Student: The target is ThiS, a sulfur carrier protein from Bacillales. Its sequence is: MNIKVNEETMDVPADLKTIEDFRVHFNLAEKKAMIEHNEVALKPEEYEQTALAEGDQILVMRFVGGG

The starting nanobody is: EVQLVESGGRLVRTGGSLRLSCAASGFTISTYVMGWFRQAPGKEREVVAAILSRSSITWHADFVKGRFTISRDNAKNTVYLQMNSLKPEDTAVYYCAAIDKSQVKEIDVEFHYWGQGTQVTVSS

The two are predicted to dock like this:
């Protein structure tokens, strides 16, 4: 399955069904990254119910600085 | 030319409230990721909050969660930071920052444009 993540097109396993599956696959849950799916910013409670599909555009952002 | 101008910083007492403004020019904020940062004397600059382009979806750092709220007014091309329950450790210069959403490459966002900062001082 081909999707676009930020500026990179990548081939991901077809058994990734949801945005939560995508987050787990890339270890994004521990990074507290924000997700925009096809121009729609997602709240954490929406990750498991948002389908991941061929040709999707995912914007992944983590806000760093400080510490 | 892109410019960000912060305002609203002042001296307030512990427990007080303050609203910062960031007026943007040279671009439309609705197509950018906007953020607030702060830097206290002798400390590294740290991210406070961010707001995604066209949505009302926001992110806040854990140390301000429940006390600070980022918001925007697209008609005024302005981003706000509402600061409640202020503490002496919130004393810092607060900066507005921006990046075009299409230029986000790395997962760790690196903001391209920065304002000059506005001083917030919280006294006991």
């Amino acid at each position: 399955m081909n999707i676009k993540v930020n500026e990179e097109t990548m081939d991901v396993p077809a058994d990734l069904k949801t945005i939560e599956d995508f987050r787990v696959h890339f270890n994004l849950a521990e990074k507290k990254a924000m997700i925009e799916h096809n121009e729609v910013a997602l709240k954490p409670e929406e990750y498991e119910q948002t389908a991941l599909a061929e040709g999707d555009q995912i914007l992944v952002m983590r806000f760093v600085g400080g510490g | 030319e892109v410019q960000l101008v912060e305002s609203g910083g002042r001296l307030v007492r512990t427990g007080g409230s303050l609203r910062l403004s960031c007026a943007a020019s040279g671009f439309t904020i609705s197509t950018y990721v906007m953020g607030w940062f702060r830097q206290a004397p002798g400390k590294e600059r740290e991210v406070v909050a961010a707001i995604l382009s066209r949505s009302s979806i926001t992110w806040h750092a854990d140390f301000v969660k429940g006390r600070f709220t980022i918001s925007r007014d697209n008609a005024k091309n302005t981003v706000y930071l509402q600061m409640n329950s202020l503490k002496p450790e919130d004393t810092a210069v607060y900066y507005c920052a921006a990046i075009d959403k299409s230029q986000v490459k790395e997962i760790d966002v690196e903001f391209h444009y920065w304002g000059q900062g506005t001083q917030v001082t919280v006294s006991s």

Where does it sit?

Tutor: On the target's strands, nearby loops and C-terminal tail. The site includes nonpolar Met34, Leu59, Met61 and Phe63, along with acidic Glu36. Both chains are numbered sequentially, with no antibody scheme. The structures and changes in binding are all predicted, not measured.

Student: The first trial swaps binder glutamine 103 to proline, isoleucine 107 to tryptophan and aspartate 108 to tryptophan. Gln103 grazes target Glu7, Ile107 meets target Val60 and Arg62, and Asp108 salt-bridges that arginine and touches target Val64. Is this predicted to be an improvement?

Tutor: No, a large step backward, with no reliable placement on the target. Two bulky rings may crowd this stretch of CDR3, or proline may distort it.

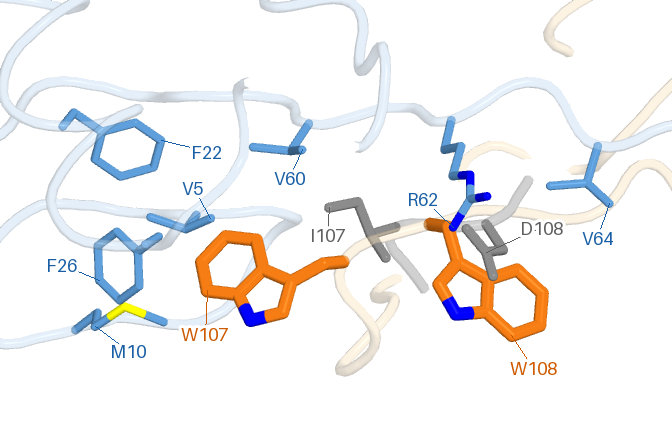
Isoleucine 107 to tryptophan and aspartate 108 to tryptophan near target Val60, Arg62 and Val64, with old side chains gray, new ones orange and target residues blue. In every panel, a dashed line is a polar contact in that particular model; some don't hold up in repeat predictions, and the text doesn't count them.

Student: Binder Phe111 rests against target Phe63. Is the design improved by phenylalanine 111 to leucine?

Tutor: It appears not; predicted binding worsens and the pose becomes uncertain. Leucine probably cannot replace the contact between two aromatic rings.

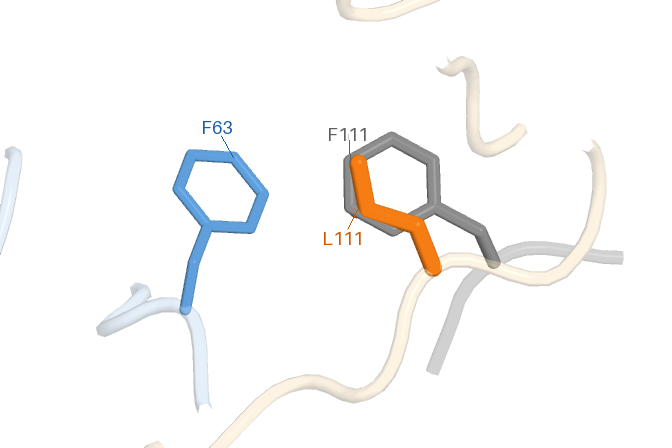
Phenylalanine 111 to leucine beside target Phe63.

Student: What happens with glutamine 103 to glycine and lysine 105 to histidine? Both old residues touch target Glu7, and Lys105's backbone hydrogen-bonds to target Asn6.

Tutor: Binding is expected to go down, and no clear pose emerges. Glycine may loosen the loop, or histidine may fit less well.

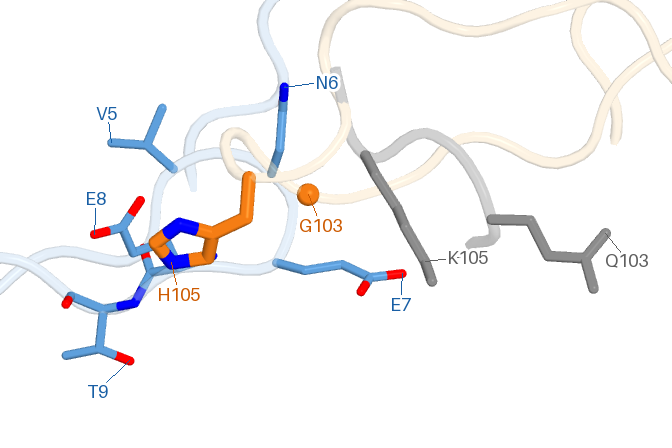
Glutamine 103 to glycine and lysine 105 to histidine, overlaid on the earlier pose near target Asn6 and Glu7.

Student: Binder Lys101 salt-bridges target Glu36 and Glu39, while Phe111 meets target Phe63. Is lysine 101 to proline with phenylalanine 111 to arginine a predicted improvement?

Tutor: No, a large step backward, without a trustworthy pose. Losing the salt bridges and putting charge against a nonpolar ring could both contribute.

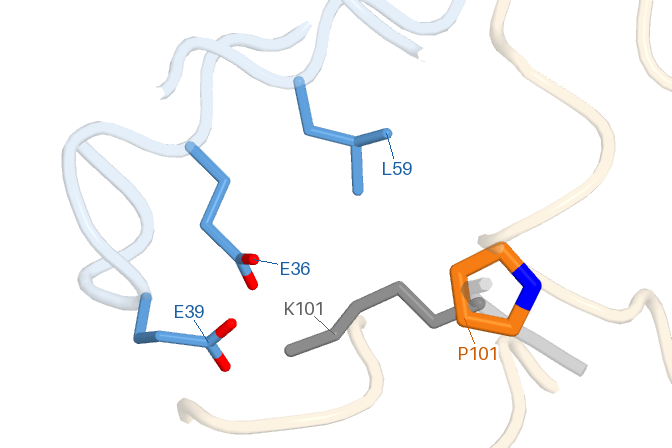
Lysine 101 to proline, overlaid on the earlier pose near target Glu36, Glu39 and Leu59.

Student: Binder Glu110 makes no lasting target contact. Does glutamate 110 to glutamine help?

Tutor: It appears so; predicted binding improves, making this the current lead. Gln110 only brushes target Gly67, but binder Phe37 gains contact with target Gly65 and Gly67, and binder Arg45 adds a hydrogen bond to target Gly66. Removing a negative charge may let the tail's terminal carboxylate settle closer.

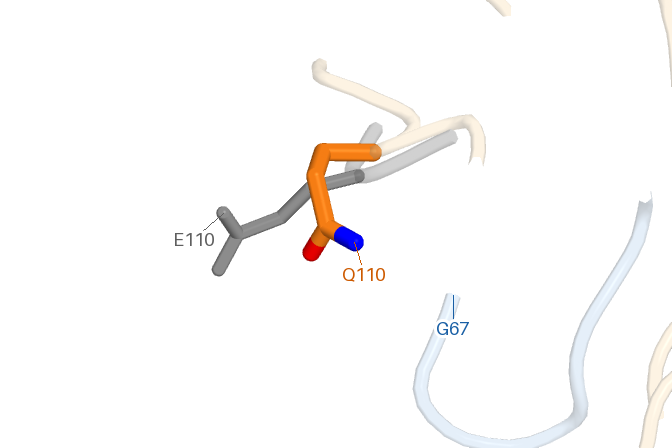
Glutamate 110 to glutamine beside target Gly67.

Student: What happens when that lead takes serine 56 to glycine and lysine 101 to aspartate? Ser56 has no stable contact, and Lys101 pairs with target Glu36 and Glu39.

Tutor: Predicted binding falls sharply, leaving the pose unresolved. Those glutamates probably repel aspartate, though the glycine's effect cannot be separated.

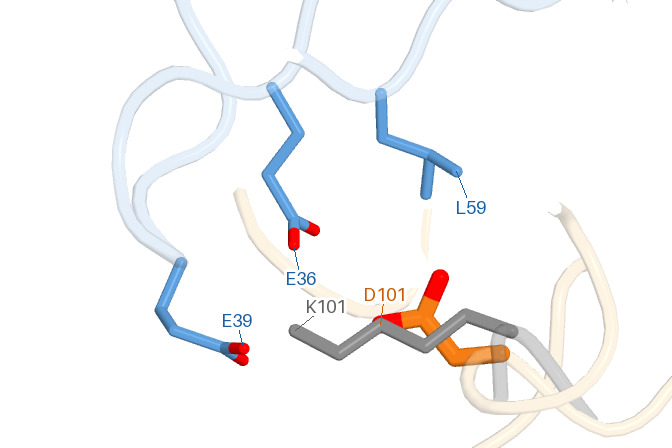
Lysine 101 to aspartate, overlaid on the earlier pose near target Glu36 and Glu39.

Student: Next come valine 104 to threonine, lysine 105 to glycine and phenylalanine 111 to methionine. On the target, the valine touches Leu59, the lysine Asn6 and Glu7, and the phenylalanine Phe63 and Gly67. Is an improvement predicted?

Tutor: No, a large setback, with no dependable pose. Each swap could weaken packing, so none takes the blame alone.

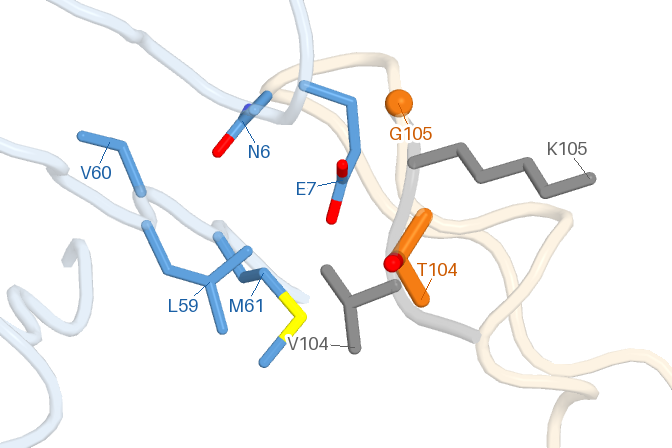
Valine 104 to threonine and lysine 105 to glycine near target Asn6, Glu7 and Leu59.

Student: Is the binder improved by lysine 101 to tyrosine alone, replacing the partner of target Glu36 and Glu39?

Tutor: It appears not; modelled binding worsens. Tyrosine lies against target Leu59, and binder Arg54 takes up a salt bridge with target Glu36. That apparently fails to make up for the lysine's contacts and some lost grip on the tail.

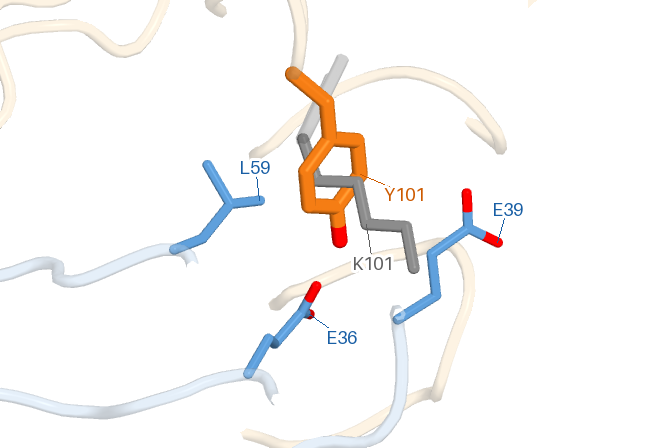
Lysine 101 to tyrosine near target Glu36, Glu39 and Leu59.

Student: What happens with arginine 54 to tyrosine, isoleucine 57 to valine and lysine 101 to histidine? Arg54 has no steady partner, Ile57 lies against target Ala41, Leu42 and Lys43, and Lys101 has its salt bridges.

Tutor: Binding is predicted to go up, and this becomes the current lead. Val57 keeps isoleucine's contacts, Tyr54 stays unengaged, and binder His101 and Ser53 hydrogen-bond to target Glu36. Hydrogen bonding may thus suffice there, although no single swap can claim the gain.

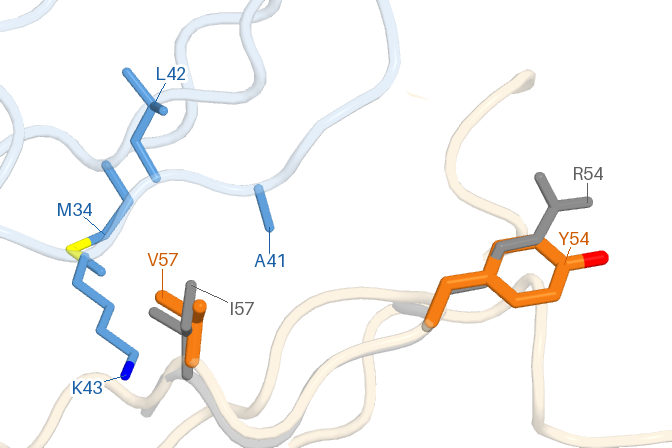
Isoleucine 57 to valine and arginine 54 to tyrosine, with target Ala41, Leu42 and Lys43.

Student: Consider histidine 101 to asparagine, valine 109 to tyrosine and glutamine 110 to tyrosine. His101 bonds to target Glu36, Val109 lies along target Met61, Arg62 and Phe63, and Gln110 skims target Gly67. Is this predicted to beat the current lead?

Tutor: No, it is far worse and cannot be placed confidently. Tyrosine may be too big for valine's spot, among other possible causes.

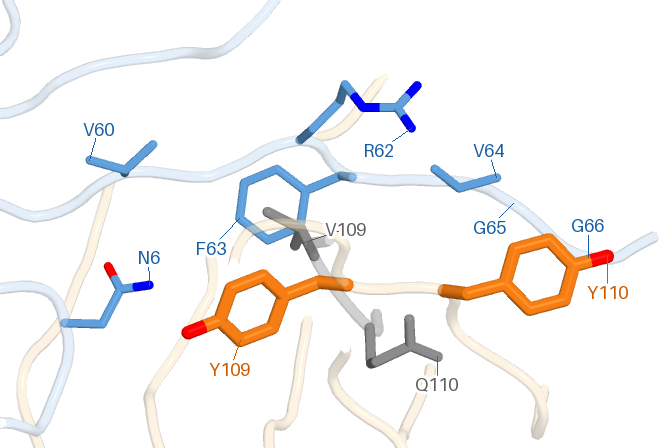
Valine 109 to tyrosine and glutamine 110 to tyrosine near target Arg62, Phe63 and Val64.

Student: Binder Glu106 only grazes target Asn6 and Val60. Does glutamate 106 to glycine help?

Tutor: It appears not; predicted binding worsens greatly, with no settled pose. Such light contacts don't explain that, but glycine might make CDR3 too flexible.

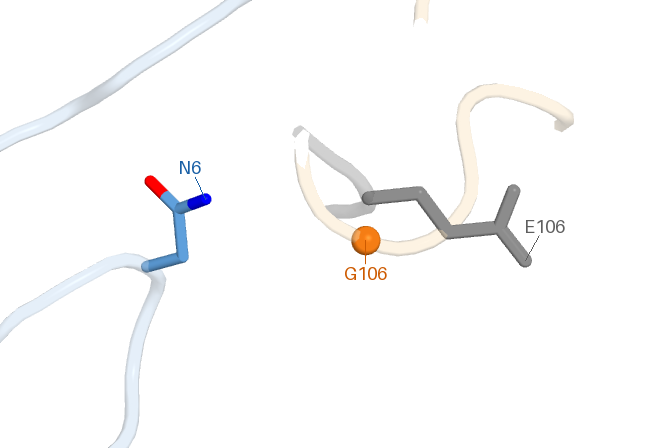
Glutamate 106 to glycine beside target Asn6.

Student: Binder Ser53 hydrogen-bonds to target Glu36. What happens with serine 53 to tyrosine?

Tutor: Computed binding goes down. Tyrosine keeps that bond and adds packing, but the framework loses contacts with target Gly66 and Gly67. Perhaps the larger ring shifts the binder.

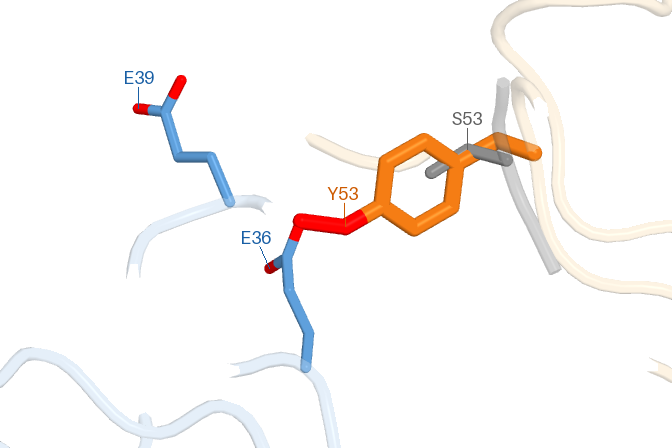
Serine 53 to tyrosine near target Glu36 and Glu39.

Student: In CDR1, Val33 touches target Phe63. Is valine 33 to tyrosine a predicted improvement?

Tutor: No, a large step backward. Tyrosine additionally reaches target Glu36 and Met61, but binder Ser53 loses target Glu36, Leu52 loses target Met34, and Phe37 loses target Gly67. Its bulk seems to disturb the surrounding fit.

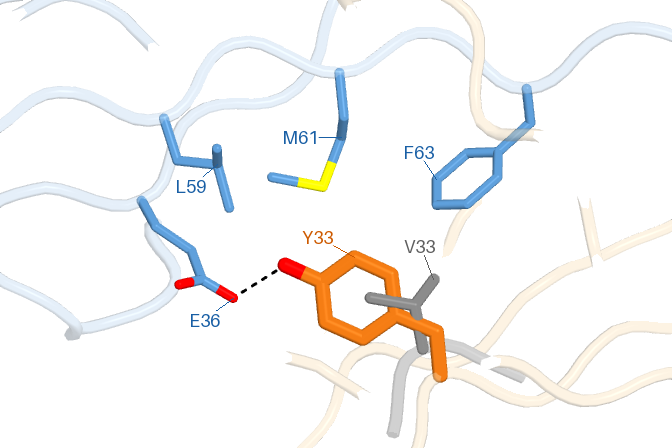
Valine 33 to tyrosine near target Glu36, Met61 and Phe63.

Student: Is the binder improved by tyrosine 32 to histidine and aspartate 100 to alanine? Neither old residue consistently touches the target.

Tutor: It appears so; the prediction improves, and this is now the current lead. Neither new residue holds a contact either. Binder Val104 gains target Met61, while Ser53 loses its bond to target Glu36. The contacts offer no clear explanation, though loop shape might change.

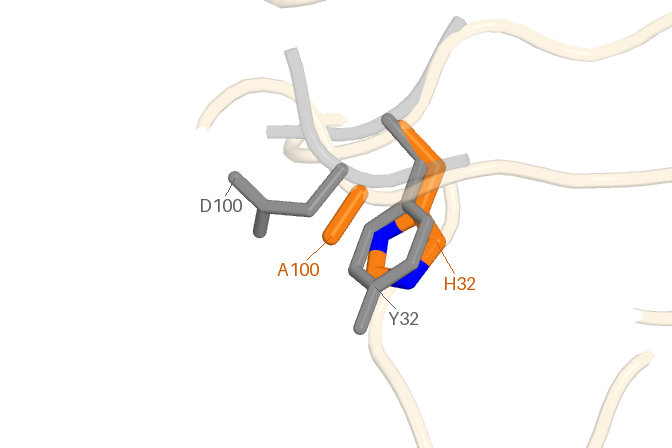
Tyrosine 32 to histidine and aspartate 100 to alanine, with no target residue close enough to draw.

Student: What happens with valine 57 to serine, histidine 101 to leucine and glutamate 106 to aspartate? Val57 covers target Ala41 through Lys43, His101 bonds to target Glu36, and Glu106 brushes target Asn6 and Val60.

Tutor: Predicted binding drops steeply. Ser57 and Asp106 make only glancing contacts, and Leu101 meets target Leu59 instead of Glu36. Lost packing and a lost hydrogen bond plausibly both matter.

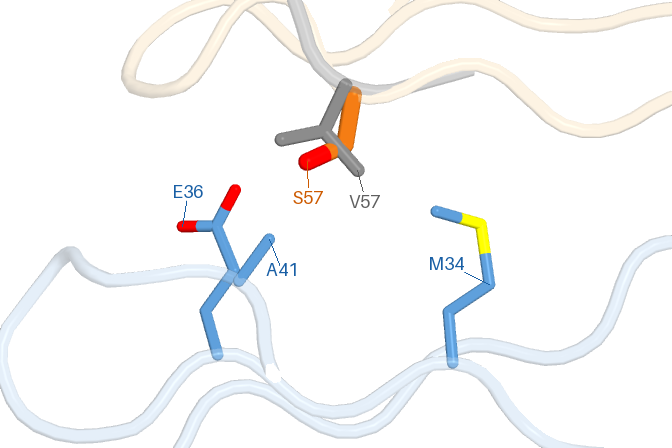
Valine 57 to serine near target Met34, Glu36 and Ala41, with the old binder overlaid on the new pose.

Student: Binder Val104 nestles against target Leu59 and Met61. Is valine 104 to phenylalanine predicted to improve on the current lead?

Tutor: No, a large step backward. The ring touches the same pair, but framework contacts with target Gly65 and Gly66 are lost. Extra bulk may push the binder out of position.

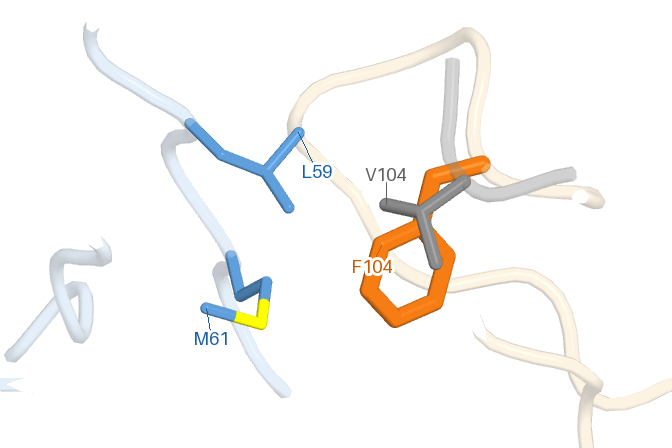
Valine 104 to phenylalanine beside target Leu59 and Met61.

Student: Do histidine 32 to tyrosine, tyrosine 54 to arginine and glutamine 103 to glutamate help? None of the old residues has a steady target partner.

Tutor: It appears not; predicted binding is much worse. The only new contact is Arg54 brushing target Glu39, which leaves the drop unexplained.

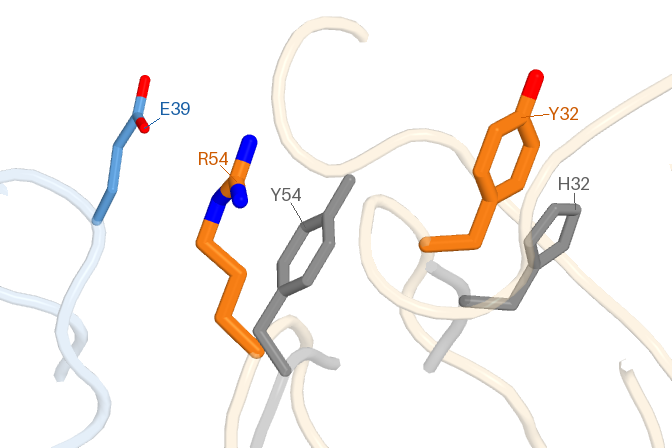
Tyrosine 54 to arginine and histidine 32 to tyrosine, with target Glu39.

Student: What happens with histidine 32 to tyrosine and valine 57 to alanine? His32 is unengaged, while Val57 covers target Ala41, Leu42 and Lys43.

Tutor: Binding is expected to fall a long way. Ala57 merely skims target Met34 and Ala41, suggesting it is too small, though restoring binder Tyr32 may also hurt.

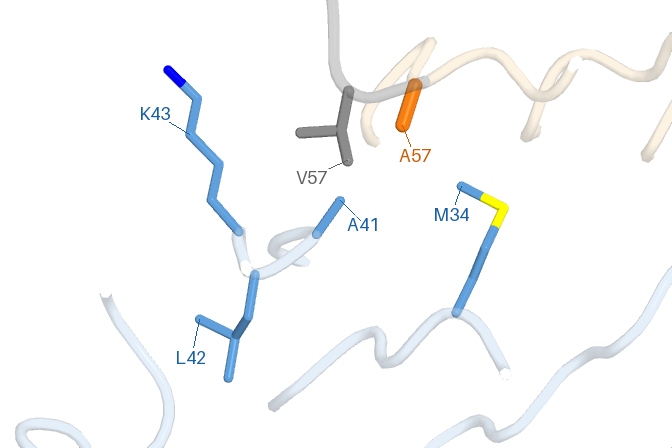
Valine 57 to alanine near target Met34, Ala41, Leu42 and Lys43.

Student: Which design is best overall?

Tutor: The one carrying glutamate 110 to glutamine, arginine 54 to tyrosine, isoleucine 57 to valine, lysine 101 to histidine, tyrosine 32 to histidine and aspartate 100 to alanine. It is predicted to bind far better than the start, with a confidently modelled interface. Its sequence is: EVQLVESGGRLVRTGGSLRLSCAASGFTISTHVMGWFRQAPGKEREVVAAILSYSSVTWHADFVKGRFTISRDNAKNTVYLQMNSLKPEDTAVYYCAAIAHSQVKEIDVQFHYWGQGTQVTVSS

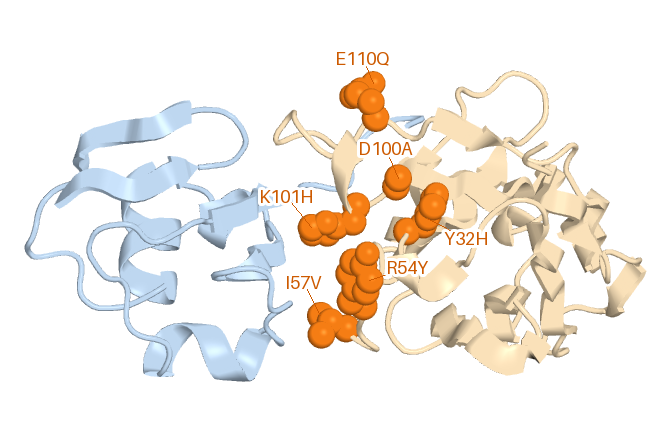
The final complex, with the target pale blue, the binder pale orange and side chains that differ from the start as orange spheres.

Student: So what does this target want from a binder?

Tutor: The predictions favor a nonpolar cradle for target Phe63, formed by binder Val33, Val47, Ala50, Leu52, Trp59, Val109 and Phe111. They prefer an aromatic ring at binder position 111 and compact, branched side chains at 33 and 104, and probably at 57 and 109.

Target Glu36 seems best served by a hydrogen-bond donor that reaches it from binder position 101, such as histidine or lysine. Target Arg62 is held by binder Asp108 and the backbones of Ile107 and Val109. The target's glycine tail lies along binder Phe37, Arg45, Val47, Phe111 and Trp114, with neutral glutamine favored over glutamate at nearby 110.

The predictions argue against bulky rings at binder positions 33, 53 and 104, and against glycine at 106. Less certainly, since these swaps come with others, they also discourage an acid at 101 and a very small side chain at 57.